# A nanobody against a TonB C-terminal domain-containing protein

The starting design was a nanobody of 116 residues with no confidently predicted position on its target, a TonB C-terminal domain-containing protein from Actinomycetota. Nothing was tested at the bench: all structures and changes in binding were computed.

Target sequence: MTGALLAAVLAVPLPAAEPRPEPVRCPQGAADCEAVSGRIVFVERVDPDGDGDLHVVVTAGSITGPGLTAIDVRKGLRPKRDPSIGDRASAAGPVQTGSYGQQQIHALRFRVER

Starting nanobody: EVQLVESGGGQVETGGSLRLSCQASGSALIRYLYAWFRQRPGKEREFVATITDSGTNTTYGSSVKGRFTISRDNAKSTVYLQMNSLKPEDTAVYYCYALRWFRPSWGQGTQVTVSS

Computed backbone of the complex, before any changes:
Amino acid sequence: MTGALLAAVLAVPLPAAEPRPEPVRCPQGAADCEAVSGRIVFVERVDPDGDGDLHVVVTAGSITGPGLTAIDVRKGLRPKRDPSIGDRASAAGPVQTGSYGQQQIHALRFRVER
Amino acid sequence: EVQLVESGGGQVETGGSLRLSCQASGSALIRYLYAWFRQRPGKEREFVATITDSGTNTTYGSSVKGRFTISRDNAKSTVYLQMNSLKPEDTAVYYCYALRWFRPSWGQGTQVTVSS
Repeated sequence: MTGALLAAVLAVPLPAAEPRPEPVRCPQGAADCEAVSGRIVFVERVDPDGDGDLHVVVTAGSITGPGLTAIDVRKGLRPKRDPSIGDRASAAGPVQTGSYGQQQIHALRFRVER
Repeated sequence: EVQLVESGGGQVETGGSLRLSCQASGSALIRYLYAWFRQRPGKEREFVATITDSGTNTTYGSSVKGRFTISRDNAKSTVYLQMNSLKPEDTAVYYCYALRWFRPSWGQGTQVTVSS
């Protein structure tokens, strides 16, 4: 059993240096879709009751401002545990105008790397 | 709304240090997320550092981590960027940034020039 366990562990490619997960991409045929991947520098919940959208800003692209992209993550796409500043996030979706007049991605796909 | 004014820029030799300040004015200043961004010659504006409203959560861009420190003094309504071990590639206009309710505010910027 010991040799079989060692061979199984060593024979499988070791994940000692796993690359970052692939960034999410726009769905095929999505109009005005943009994709970004970057470090989260802001996280805010809009709904005080906690069942609304999650809003994050990443240092990637320039959709919202220079080097900044705001991402609206709807409740159904929101991770079980909200991301923190310093995590990396990847988002893809149509560019829309947000409630305060800012351009943002309305995420169709959203992934957090912790 | 918040208004932001940067200061402390200037010319410094490679290996030197500078401390940038960002004076904030407005209401509810303690509740804002503050950050520093910079725009190097010929480049897009890029993230440098951010600090949360608690002052204990900070994040840095990979090119400045270990050399730069963001801090805030809520009593003085001031955000700082301590820049140590400066390199010529740190030459840029540095911008203070504040965010609350998805409404960003930018300062006018302060020039930092690092000579060889």

Numbering runs sequentially along each chain, without an antibody scheme. Edits always refer to the binder, whose three variable loops are CDR1, CDR2 and CDR3. Each candidate was built on the best design so far, the parent, and compared with it.

## CDR3 and the base of CDR2

The first candidate combined T50S in CDR2 with W101R in CDR3, and its predicted binding was weaker. It removed a methyl group and exchanged an aromatic ring for a positive charge. Neither design docked convincingly, so contacts could not explain the difference.

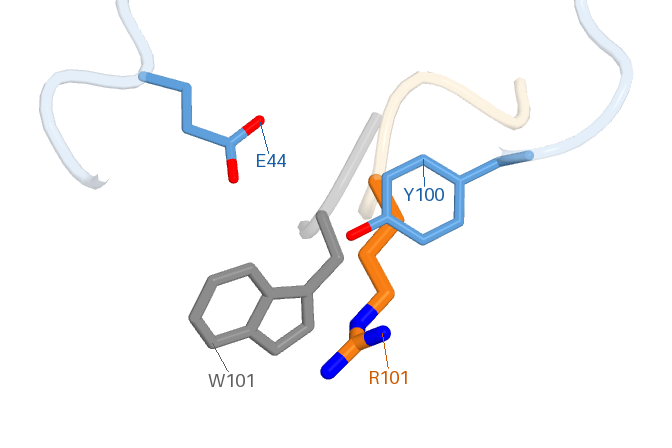
W101R near target E44 and Y100, with the old side chain in gray, the new one in orange and target residues in blue. Dashes in these pictures mark polar contacts in a single prediction; the text counts only contacts that most of the models share.

T50G with L99K in CDR3 also scored below the parent. One side chain disappeared and a hydrophobic one became charged, while the binder's placement remained uncertain.

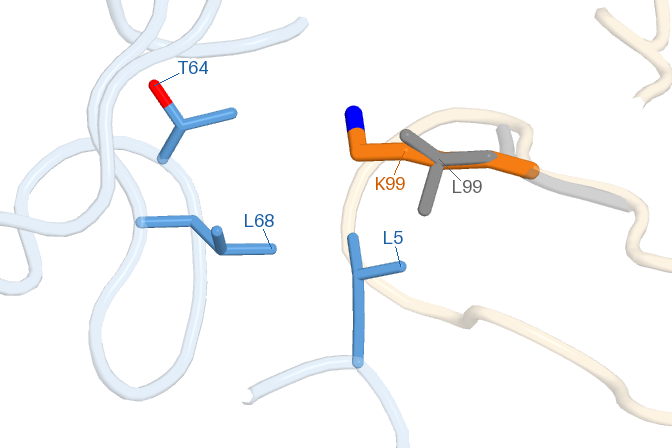
L99K near target L5, T64 and L68, with the old binder superimposed on the new pose.

With F102G and P104Q, both in CDR3, computed binding went up, and this candidate became the parent. A defined pose appeared, in which binder Q104 formed a hydrogen bond to the backbone of target T64, and binder G102 grazed target E44, Y100 and Q102. Glutamine can donate a hydrogen bond where proline cannot, and glycine may have let the loop bend into place. Either edit, or both, could have been responsible.

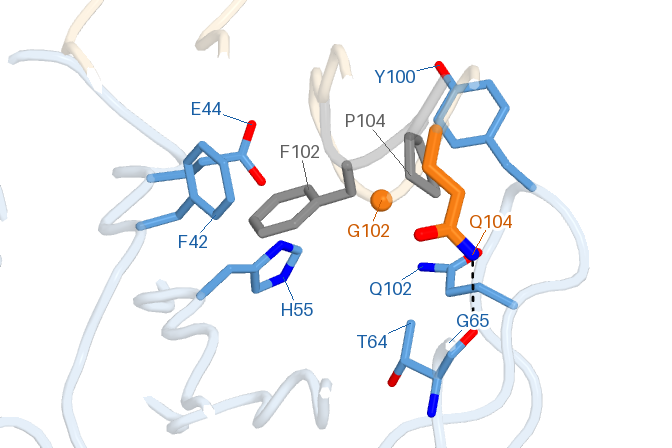
F102G and P104Q, with target residues including E44, T64, Y100 and Q102.

## The target's strands around F42 and E44

T52A in CDR2, paired with W101R, gave a poorer predicted binder. Position 52 only brushed target I85 before and after. The tryptophan had rested against target E44, R45 and V46 and made a backbone hydrogen bond to E44, whereas arginine kept only the packing on E44. Binder L99 reached target V57, but binder A35 and Y97 left target F42, and binder T50 lost its hydrogen bond to the backbone of target V41. These losses probably outweighed the gain.

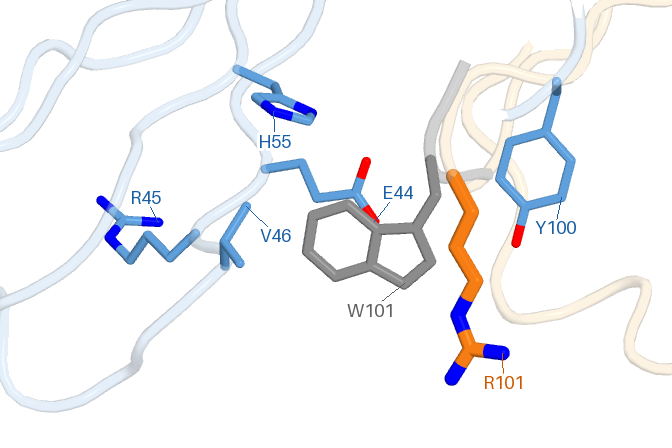
W101R beside target E44, R45, V46, H55 and Y100.

Predicted binding was stronger with Y34L in CDR1 and L99M, and both were kept. Binder Y34 had only skimmed target F42, and its replacement made no lasting contact. At position 99, leucine had lain against target F42 and E44, while methionine, flexible and hydrophobic, settled on target V57. Binder F37 gained target P66, and binder T59 gained target V41. Binder A35 lost F42, and binder F47 and T50 lost their packing and hydrogen bond, respectively, with V41. The nanobody seemed to have shifted to a better fit.

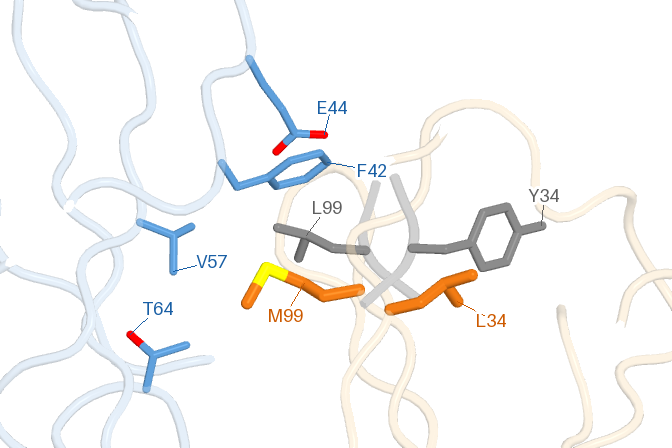
L99M and Y34L, with target F42, E44, V57 and T64.

W101H and Q104E together scored far below the parent. The model could no longer place the binder reliably. Histidine offered less surface than the tryptophan that had covered target E44 to V46. Glutamate is shaped like glutamine but, when charged, cannot donate a hydrogen bond, which may have broken the link to target T64.

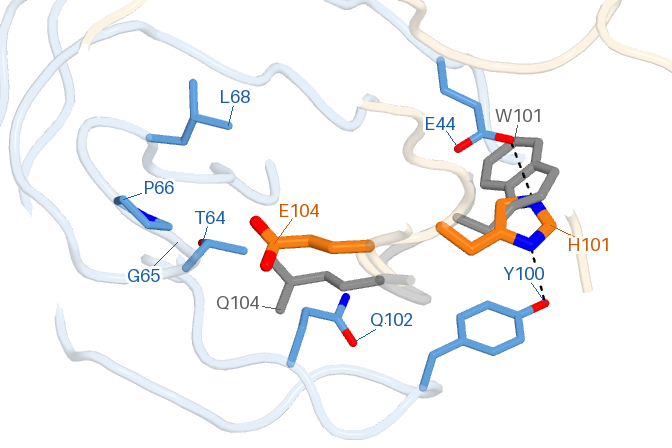
W101H and Q104E, with target residues including E44, T64, P66 and Y100.

## CDR2 and its neighboring loops

The candidate carrying T52A and G55R, both in CDR2, was expected to be a stronger binder and replaced the parent. Threonine 52 had by then been packing against target I85; alanine met target F42 instead, perhaps because its methyl group fitted close to the ring. Position 55 had no persistent contact in either form. T52A had earlier been part of a weaker predicted binder, a reminder that a pair's outcome cannot be assigned to each member.

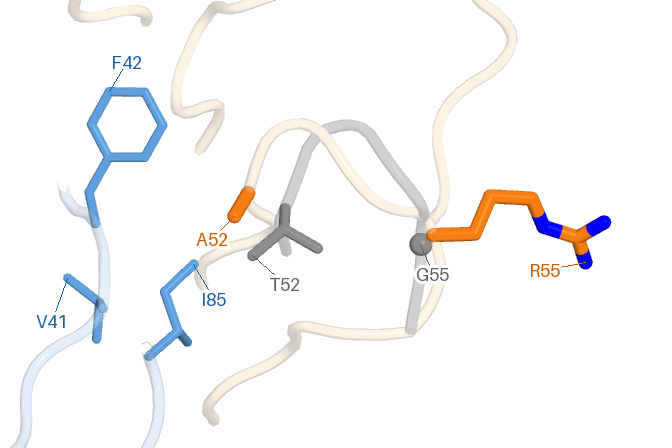
T52A and G55R, with target V41, F42 and I85.

Computed binding fell sharply with T50V and the CDR3 edit R100H. Valine turned a glancing contact with target V41 into real packing, and histidine, like arginine, only grazed target E44. The contacts did not account for the fall, though the loss of a threonine hydroxyl or of a positive charge near E44 might have mattered.

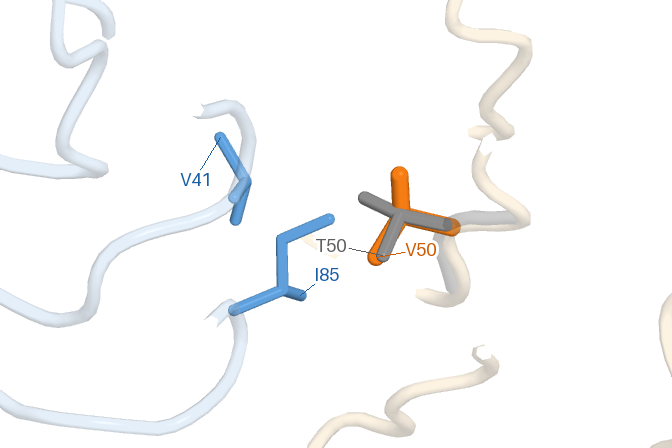
T50V near target V41 and I85, with the old binder overlaid on the new pose.

L29I in CDR1 and D53G in CDR2 made a better predicted binder, which became the parent. Position 29 stayed out of contact, and position 53 gave up a faint touch on target F42. Elsewhere, binder R100 formed a salt bridge with target E44. The effect was probably indirect, perhaps through a more flexible CDR2 or less negative charge facing the target.

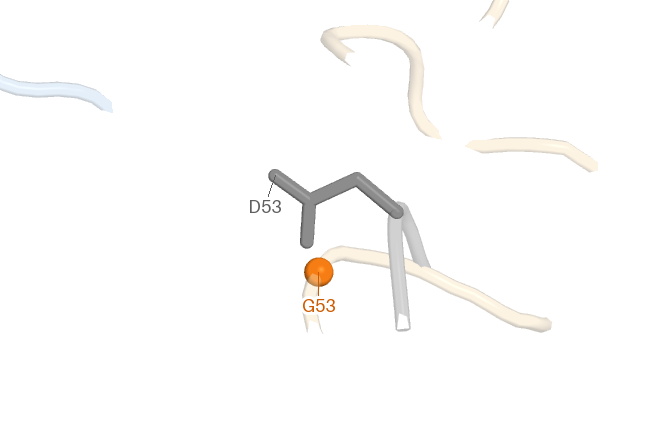
D53G, with no target residue near enough to be drawn.

The next candidate joined S54I, T56A and N57S in CDR2 with W101R, and it scored above the parent. All four edits were carried forward. Positions 54 and 56 held no steady contact, and serine 57 lay against target I85 as asparagine had. Binder R101 kept the backbone hydrogen bond to target E44 but gave up tryptophan's packing on target E44, R45, V46 and H55. The salt bridge from binder R100 also vanished. The contacts left this gain unexplained, but showed that the large ring was dispensable in this setting.

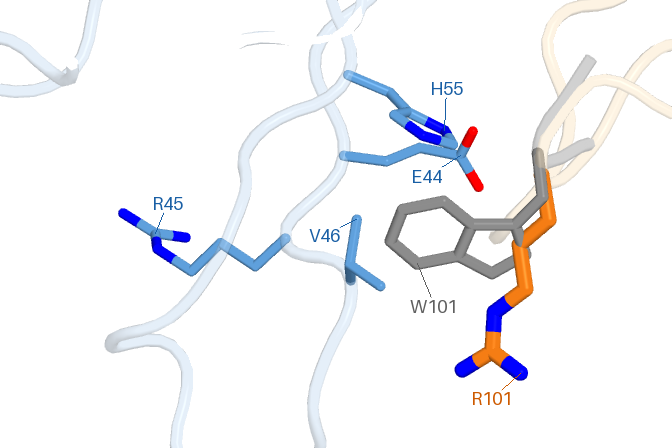
W101R alongside target E44, R45, V46 and H55.

## CDR3 at the strand edge and CDR2 beside target V41

T58V in CDR2 with R101K left predicted binding essentially unchanged, so the parent stayed. Position 58 remained off the target, and lysine preserved both the positive charge and the backbone hydrogen bond to target E44. A bond made by the main chain can survive a change of side chain.

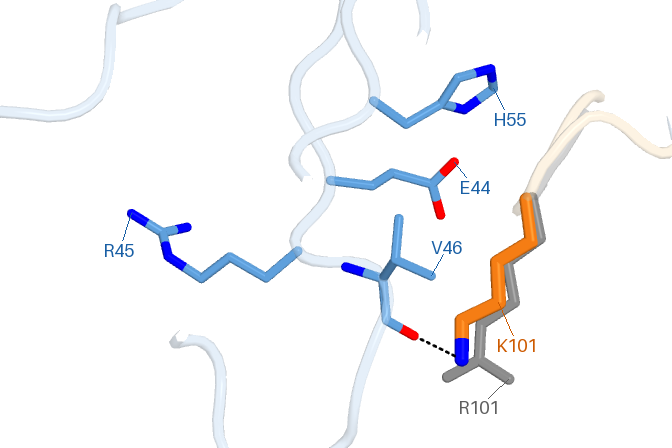
R101K near target E44, R45, V46 and H55.

S57T plus G102R scored about level with the parent and was not adopted. Threonine maintained the packing on target I85. Arginine 102 replaced glycine's light contacts with a salt bridge to target D72, and binder L33 reached target V57, but binder Q104 stopped packing against target T64. Gains and losses may have cancelled.

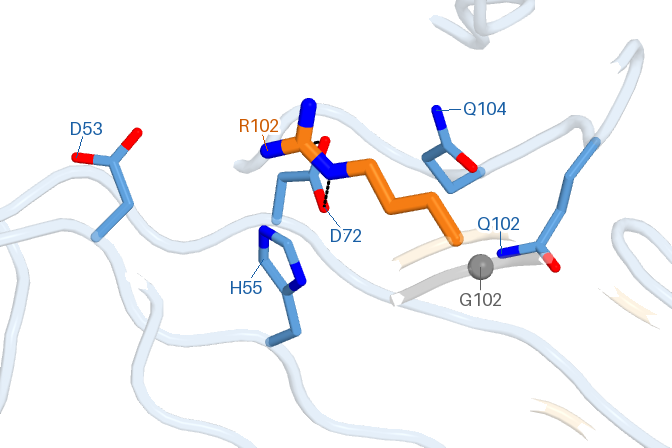
G102R among target D53, H55, D72, Q102 and Q104.

A52W and T59M, both in CDR2, gave a much poorer predicted binder. No dependable pose remained. The parent's alanine and threonine had sat against target F42 and V41, respectively, so larger side chains plausibly crowded that strand.

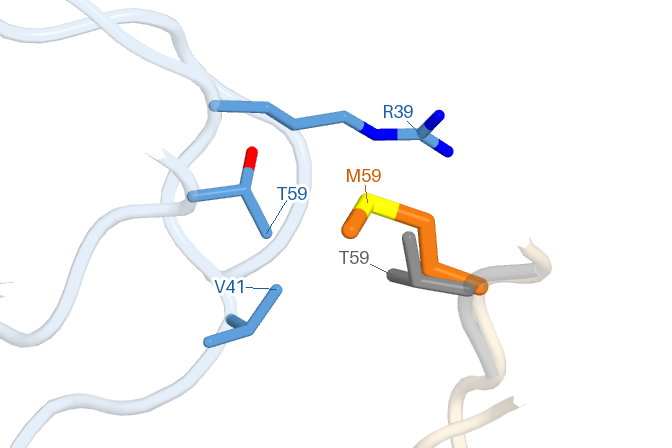
T59M near target R39, V41 and T59, with the variant superimposed on the parent's pose.

Predicted binding was far weaker with R31S in CDR1 and R101P. Serine still brushed target F42 but no longer target E44. Proline, which has no backbone NH, packed against target F42 and H55, and the hydrogen bond from position 101 to E44 disappeared. Binder R100 regained its salt bridge to E44, and binder R100 and G102 made backbone hydrogen bonds to target Q102. However, binder A52 came off F42 and binder Q104 lost its packing on target T64. The new bonds apparently could not make up for the disrupted arrangement.

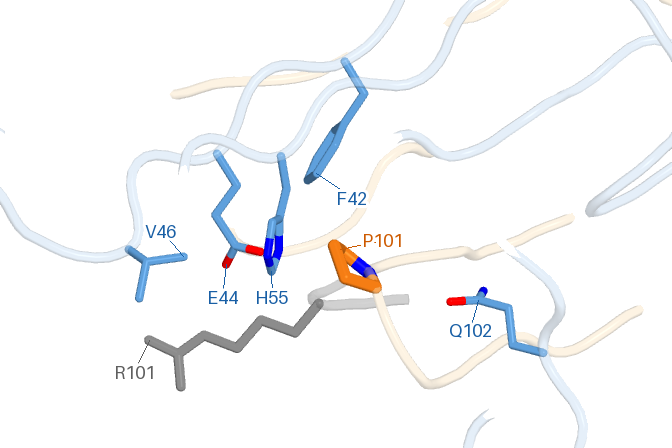
R101P with target F42, E44, V46, H55 and Q102.

Y97I and R101W, both in CDR3, sent computed binding steeply down. The pose became uncertain. Binder Y97 had packed against target L68, and binder R101 had bonded to target E44. Because tryptophan 101 had been compatible with docking in earlier parents, losing the tyrosine was the likelier cause, though it was never tried alone.

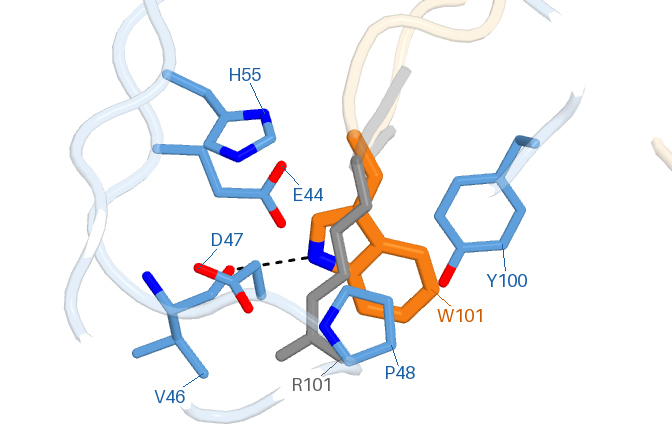
R101W near target residues including E44, V46, H55 and Y100.

## CDR1 and the surface around target F42

With L33W in CDR1 and T50V, the candidate was expected to be a much weaker binder. It had no settled placement. Binder L33 had fitted against target V41 and F42, where tryptophan may have been too bulky. Valine 50, replacing a threonine that lightly touched V41, had also featured in an earlier large drop, so it was equally suspect.

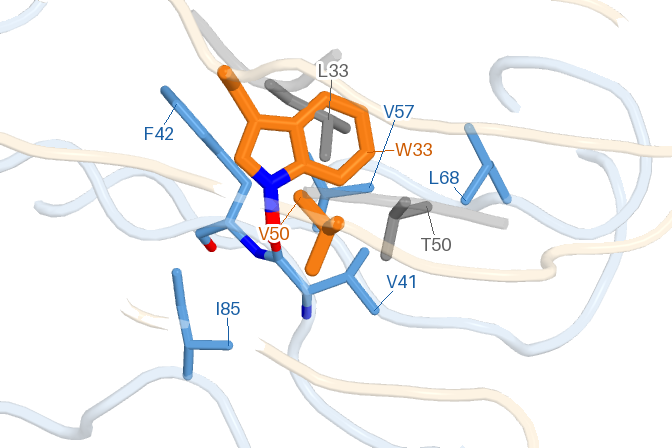
L33W and T50V facing target V41, F42, V57, L68 and I85.

G53S with R100N scored well below the parent, by a large margin. Docking again became unreliable, although binder G53 had only skimmed target I85, and binder R100 target F42 and E44. Such slight contacts explained little. Glycine's backbone freedom or arginine's charge may have helped to hold the pose.

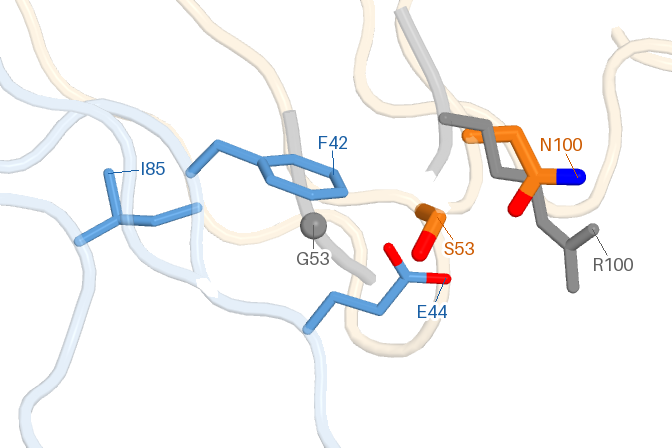
R100N and G53S, with target F42, E44 and I85.

Y32N in CDR1 and R103P in CDR3 also made predicted binding much weaker. Position 32 still grazed target F42, and position 103 still packed against target Y100. New contacts joined binder L33 to target V57, binder T59 to target R39, and binder R100 to target E44 by a salt bridge. Yet binder R101 lost its backbone hydrogen bond to E44, suggesting that proline had reshaped the loop.

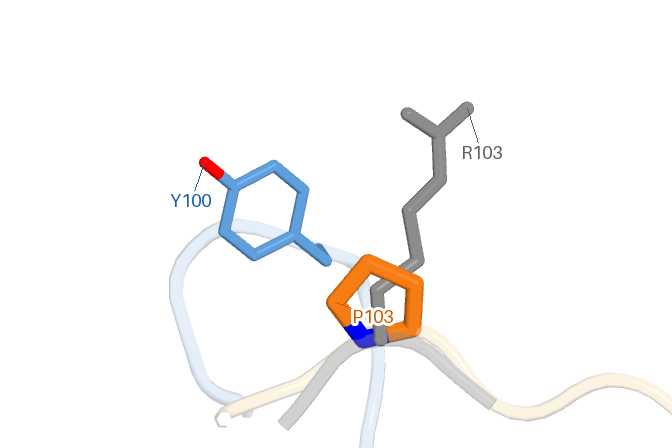
R103P beside target Y100.

## The interface as a whole

The best design was the candidate that added S54I, T56A, N57S and W101R to the edits already kept. It had a confidently modelled interface and was a far better predicted binder than the start.

Final nanobody: EVQLVESGGGQVETGGSLRLSCQASGSAIIRYLLAWFRQRPGKEREFVATIAGIRASTTYGSSVKGRFTISRDNAKSTVYLQMNSLKPEDTAVYYCYAMRRGRQSWGQGTQVTVSS

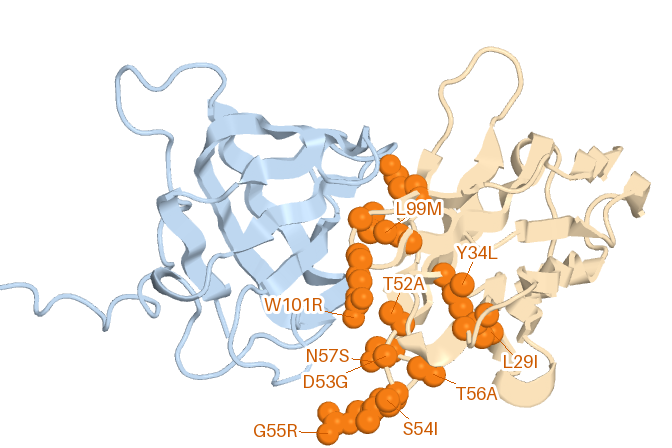
The final complex, with the target in pale blue, the binder in pale orange and side chains that differ from the start as orange spheres.

The predictions favor a binder that covers this target's exposed hydrophobic residues with closely fitting side chains. Binder L33, A52, T59 and S57, all small or medium-sized, met the patch formed by target V41, F42 and I85. Flexible binder M99 reached target V57. Aromatic binder Y97 and framework residues F37 and W106, helped by binder R45, covered target P66 and L68, while binder R103 lay against target Y100.

They also favor two polar links from CDR3: a hydrogen-bonding glutamine at binder position 104 for the backbone of target T64, and a backbone bond from binder position 101 to target E44, which arginine and lysine both supported. Added salt bridges were no dependable guide to predicted binding.

Since edits always came in groups, the warnings are inferences. The predictions argue against bulky replacements at binder positions 33, 52 and 59, proline at 101 or 103, and a negative charge at 104. They favor keeping binder T50, Y97 and R100, as every candidate that replaced one of them scored below its parent.